# A nanobody on the helical face of a DUF309 protein

The starting design was a nanobody (VHH) with all three of its binding loops set against a helical surface of a DUF309 domain-containing protein from Planococcaceae.

Target sequence: MHLANHEAFQAYFYHYLVTEDYFECHEVLEELWKEVAPRDKSHLLVAFILVATSMYHWRRGNTKGATKSLTKALVLLEINASEVDSYVDSKKLEQQIQSKLIDISNEEAFSPVVFIVTSGTLAAAIEQFPEKQQVTDALIHRHTLRDRTEVIEARKQALHKRQR

Starting nanobody: QVQLQESGGGLVQPGGSLTLSCAASGYDFEDYLSGWFRQAPGKENEGVAAIHGFLDRITYADSVKGRFTISRDNAKDTVYLRMNSLKPEDTAIYYCASGYSARFTPEGMNYWGQGTQVTVSS

All structures and outcomes here are computed predictions, untested by experiment. Residues are numbered sequentially along each chain, without an antibody numbering scheme.

In CDR1, D31 formed a salt bridge with the target's K68, and Y32 rested on target T71. In CDR2, H52, F54 and L55 gathered around target V75. CDR3 laid Y100 against the target's T71 and L101, while its S101, A102 and R103 converged on target E78.

Each trial changed the best design so far, called the parent sequence.

## CDR1 and CDR3, from T71 to Q98 on the target

Trial 1 combined two swaps, Y32D and R103Q. Y32 had leaned on target T71, and R103 had formed salt bridges with target E78 and E94. Carrying both swaps, the nanobody was predicted to be a far weaker binder than the parent sequence. It could no longer be placed reliably on the target. Losing the salt bridges was a plausible cause, but the effects of the two swaps could not be separated.

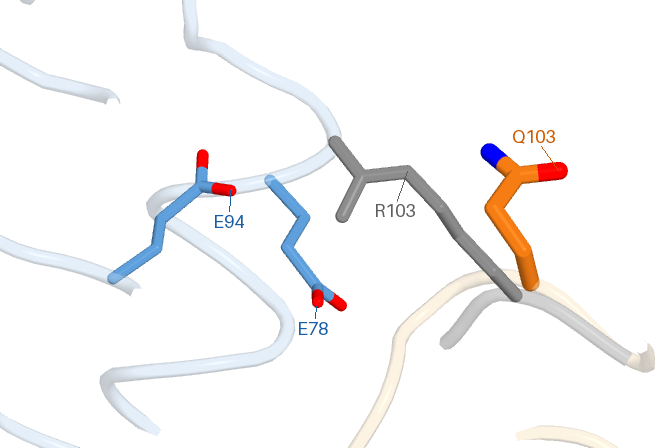
R103Q laid onto the earlier design's pose, with the old side chain in gray, the new one in orange, and target E78 and E94 in blue. The close-ups each come from a single predicted structure, whose polar contacts are dashed; the text counts only contacts that most of the models share.

Trial 2 made only Y32L, replacing the ring that lay on target T71. In predicted binding, the advantage went to the variant. L32 had no consistent target contact, and the binder's H52 lost its contact with target V75, so the contacts did not explain the gain. Perhaps a smaller, nonpolar side chain let CDR1 settle more comfortably. Y32L was carried forward.

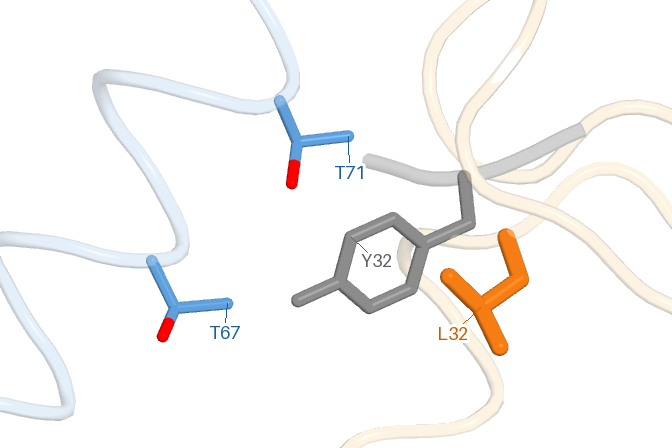
Y32L beside target T67 and T71.

Trial 3, G108Q, changed a CDR3 glycine that only grazed target Q98. This variant of the parent sequence was modelled as a stronger binder. Q108 made a hydrogen bond to Q98, although the benefit may have come simply from having a polar side chain at this edge. G108Q joined the parent sequence.

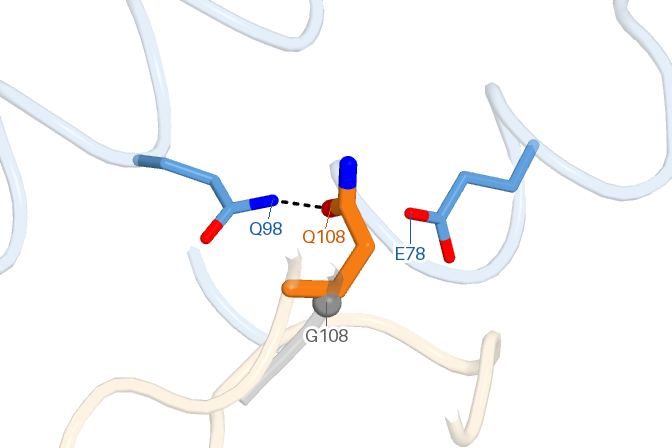
G108Q with target E78 and Q98.

## CDR3 against the target's L101 and V75

Trial 4, Y100F, removed the hydroxyl from a ring that sat against target L101. Introducing it brought no real shift in predicted binding, and it was not kept. F100 still met L101 and also reached target I102, suggesting that the hydroxyl added little on this nonpolar patch.

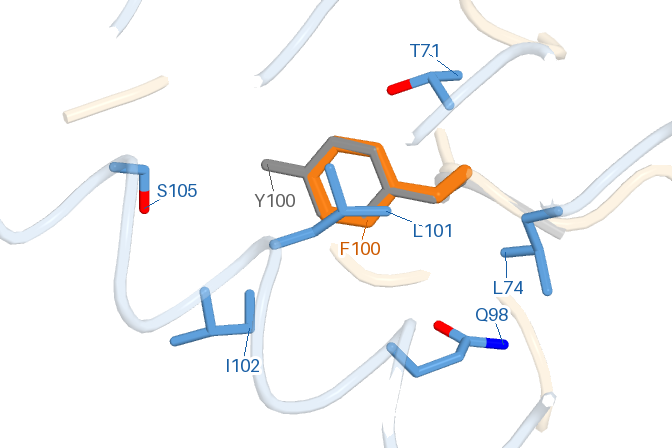
Y100F among target T71, L74, Q98, L101, I102 and S105.

Trial 5 was A102T. The alanine had nestled against target V75 while its backbone hydrogen-bonded to target E78. With this swap, the modelled interaction was severely undermined. No trustworthy pose emerged, but threonine's branched side chain may have been too bulky where the backbone came so close to the target.

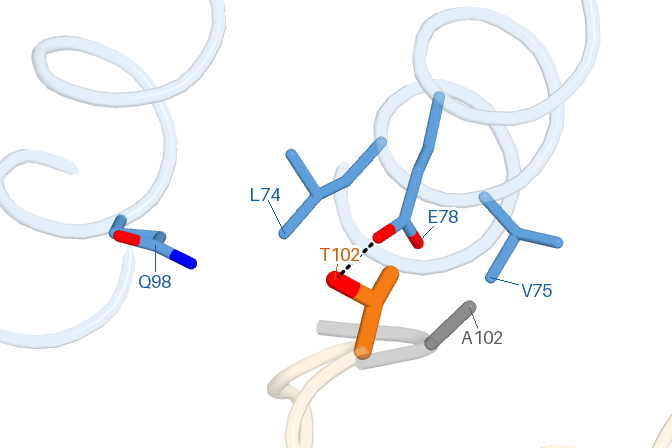
A102T with target L74, V75, E78 and Q98.

## CDR2 and CDR3 along the target's helices

Trial 6, F54D, replaced a CDR2 ring that lay across target K72 and V75. Against the parent sequence, it was predicted to leave the nanobody a much poorer binder. Its placement became uncertain. Aspartate could in principle pair with lysine, but this spot probably favored nonpolar cover for the valine and the lysine's hydrocarbon stem.

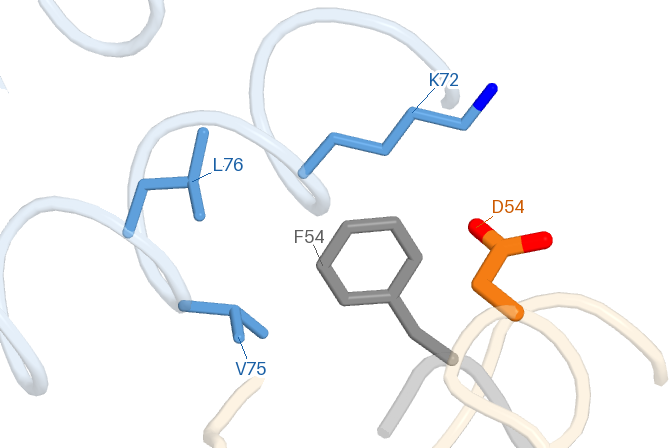
F54D with target K72, V75 and L76.

Trial 7, R103S, removed the arginine that lay along target E78 and paired with both E78 and E94. With serine there, the nanobody was expected to bind far more weakly than the parent sequence. S103 only brushed E78, and the salt bridges were gone. This acidic pair apparently called for a long, positively charged partner.

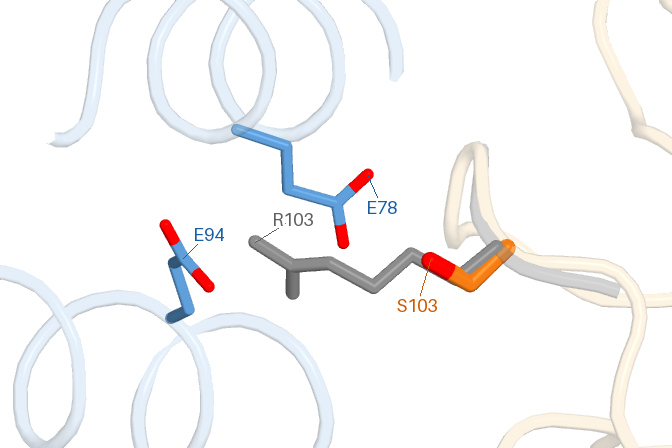
R103S beside target E78 and E94.

Trial 8, L55F, enlarged a CDR2 residue resting on target V75. The computed binding comparison went heavily in favor of the parent sequence. The variant had no dependable pose to inspect, though a rigid ring may have fitted poorly where leucine had sat.

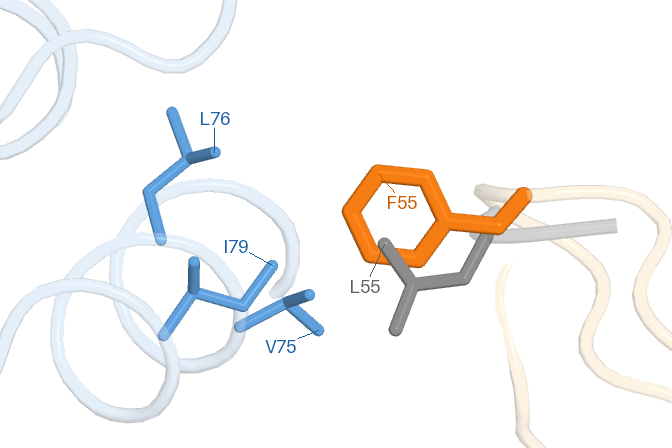
L55F with target V75, L76 and I79.

Trial 9, Y100Q, put a polar amide in place of the ring against target L101. This variant was predicted to be a much weaker binder of the target. Yet Q100 touched target T71 and L101, and the binder's A102 gained packing against target E78, so the contacts alone did not explain the loss. Since phenylalanine had been tolerated, the broad aromatic surface was probably what mattered.

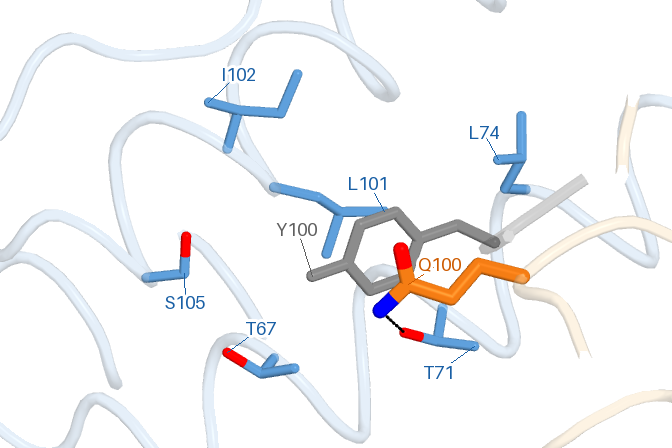
Y100Q among target T67, T71, L74, L101, I102 and S105.

Trial 10, S101R, changed a serine that hydrogen-bonded to target E78. Introducing it produced a steep decline in predicted binding. The nanobody's position could not be established. Although a positive charge might seem suited to the nearby glutamates, arginine likely needed more room than this part of the loop offered.

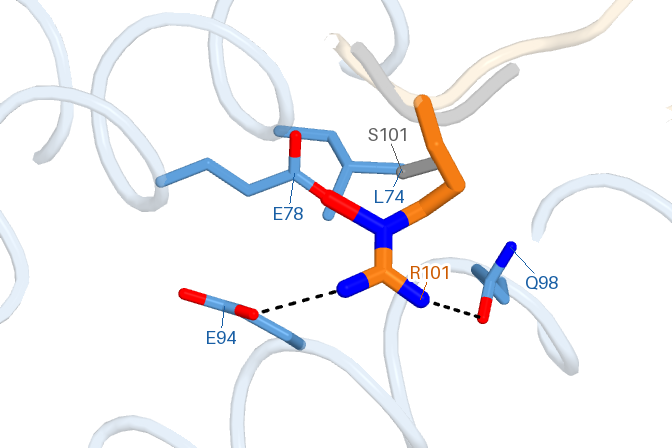
S101R with target L74, E78, E94 and Q98.

## CDR1 and the base of CDR3

Trial 11 paired D28L with Y111F. In CDR1, D28 had skimmed target K64, while in CDR3, Y111 had made glancing contact with target I102 and S105. Together, the swaps reinforced the modelled interaction. L28 settled against target T67, the binder's Y27 gained contact with K64, and F111 had no lasting target contact. Better CDR1 packing was a possible reason, but neither swap was tried alone. Both entered the parent sequence, alongside Y32L and G108Q.

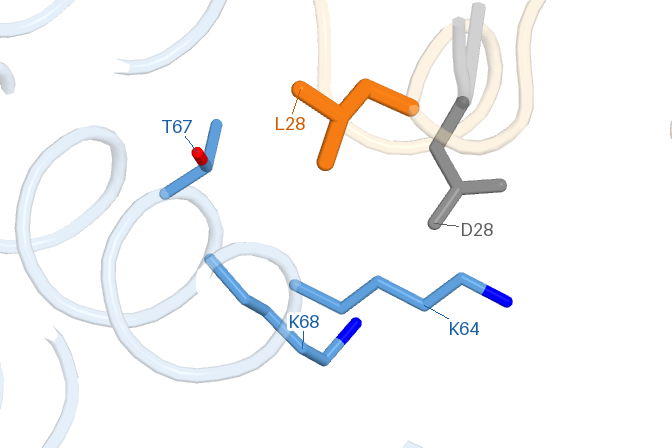
D28L with target K64, T67 and K68.

Trial 12, L32F, restored a ring where leucine only just reached target T71. Against the updated parent sequence, it was predicted to leave a poorer binder. F32 pressed against T71, but the binder's Y27 and L28 lost their contacts with target K64 and T67. As tyrosine had also fared worse than leucine, an aromatic ring here may have kept the rest of CDR1 from seating well.

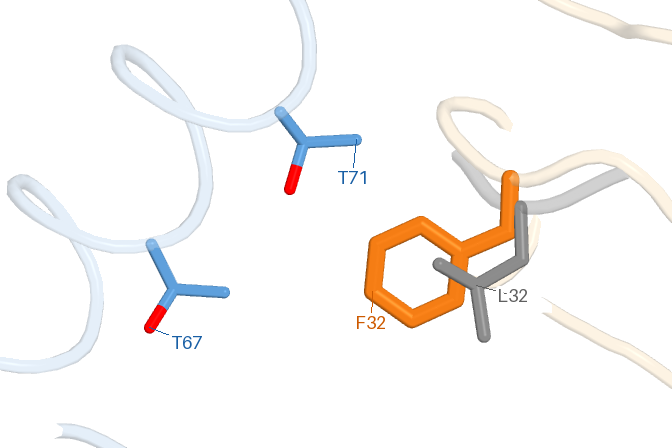
L32F beside target T67 and T71.

## Around the target's V75, Q98 and K68

Trial 13, F54N, put a neutral amide in place of the ring covering target K72 and V75. Carrying it, the nanobody was predicted to bind more weakly than the parent sequence. N54 made only faint contact with target T71, K72 and V75. Taken with F54D, this suggested that losing the large nonpolar surface was costly even without an added charge.

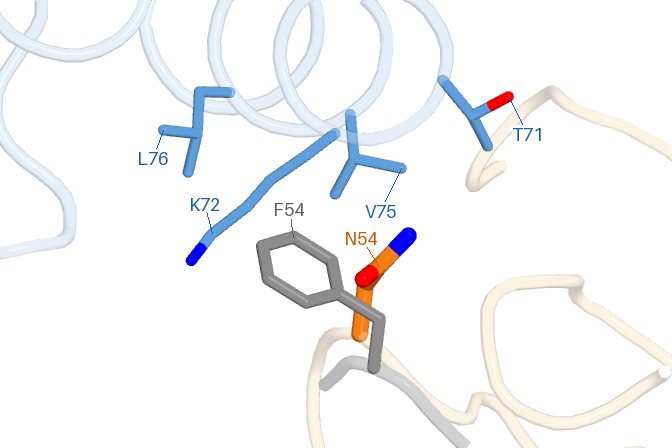
F54N with target T71, K72, V75 and L76.

Trial 14, Q108H, replaced the glutamine hydrogen-bonded to target Q98. In predicted binding, the variant and the parent sequence roughly tied, and Q108 stayed. H108 merely grazed Q98, which implied that the hydrogen bond itself was not essential.

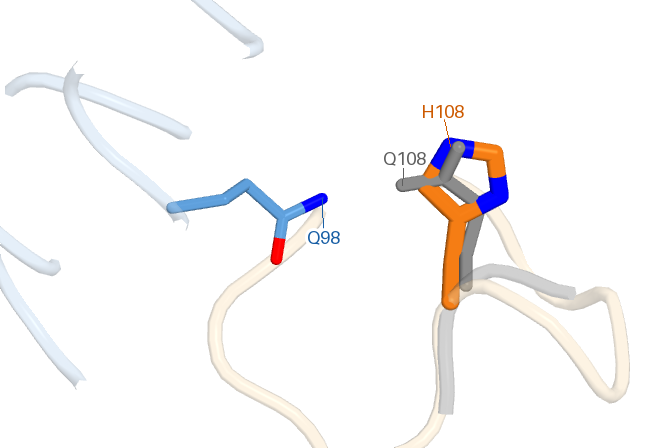
Q108H beside target Q98.

Trial 15, D31R, reversed the charge of the residue salt-bridged to target K68. The resulting variant was computed to be a far weaker binder. R31 still lay against K68, but now brought positive charges close together. Attraction had most likely turned into repulsion.

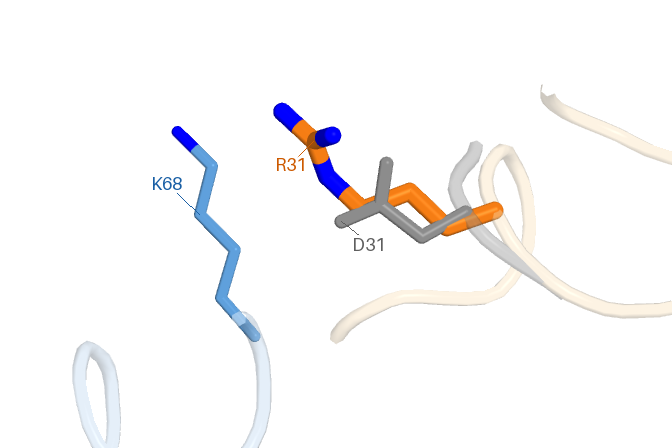
D31R beside target K68.

Trial 16 repeated L55F in the parent sequence that now included D28L and Y111F, with L55 still resting on target V75. Introducing it gave a large drop in predicted binding. F55 contacted target V75 and I79, so a loss of contact at this position did not explain the result. Both L55F trials hinted that leucine's shape mattered as well as its nonpolar character.

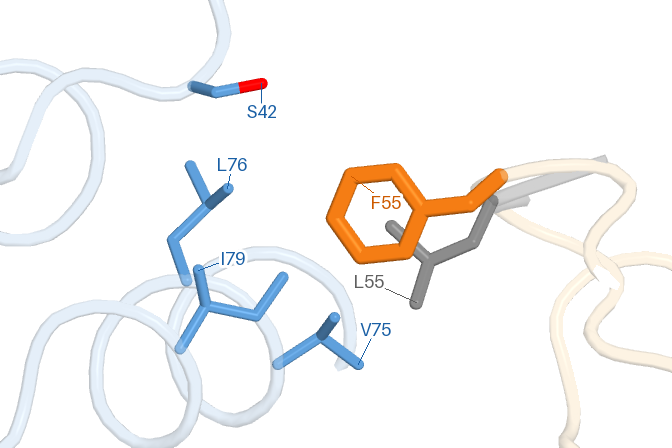
L55F with target S42, V75, L76 and I79.

## The whole interface

The best design overall came from trial 11 and carried D28L, Y32L, G108Q and Y111F. It was predicted to bind far better than the starting nanobody, with moderate confidence in the modelled interface.

Final nanobody: QVQLQESGGGLVQPGGSLTLSCAASGYLFEDLLSGWFRQAPGKENEGVAAIHGFLDRITYADSVKGRFTISRDNAKDTVYLRMNSLKPEDTAIYYCASGYSARFTPEQMNFWGQGTQVTVSS

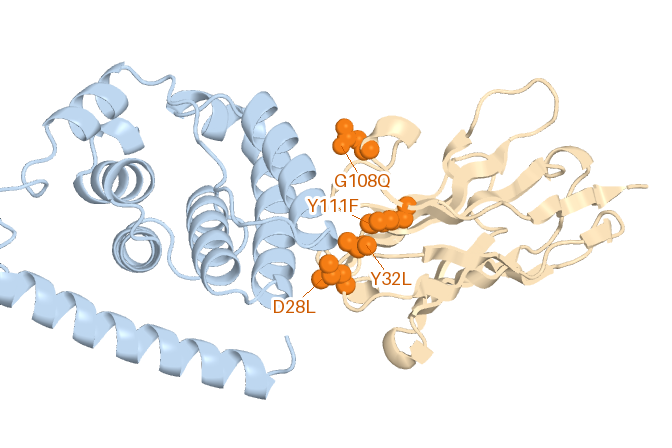
The final complex, with the target in pale blue, the binder in pale orange, and side chains that differ from the start as orange spheres.

The predictions favored a binder that matched this target's charges and covered its nonpolar patches. For charge, that meant acidic D31 opposite target K68 and long, basic R103 opposite target E78 and E94. For cover, it meant the ring of F54 over target K72 and V75, L55 against V75, and tyrosine or phenylalanine at binder position 100 against target L101. Small S101 and A102 suited the close approach to target E78.

Around that core, the predictions preferred leucine to an aromatic ring at binder position 32, and glutamine to glycine at 108, where histidine served about as well. L28 and F111 were favored as a pair. The changes to avoid were a positive charge at 31, small polar residues at 54, phenylalanine at 55, extra bulk at 101 or 102, and loss of the ring at 100 or the arginine at 103.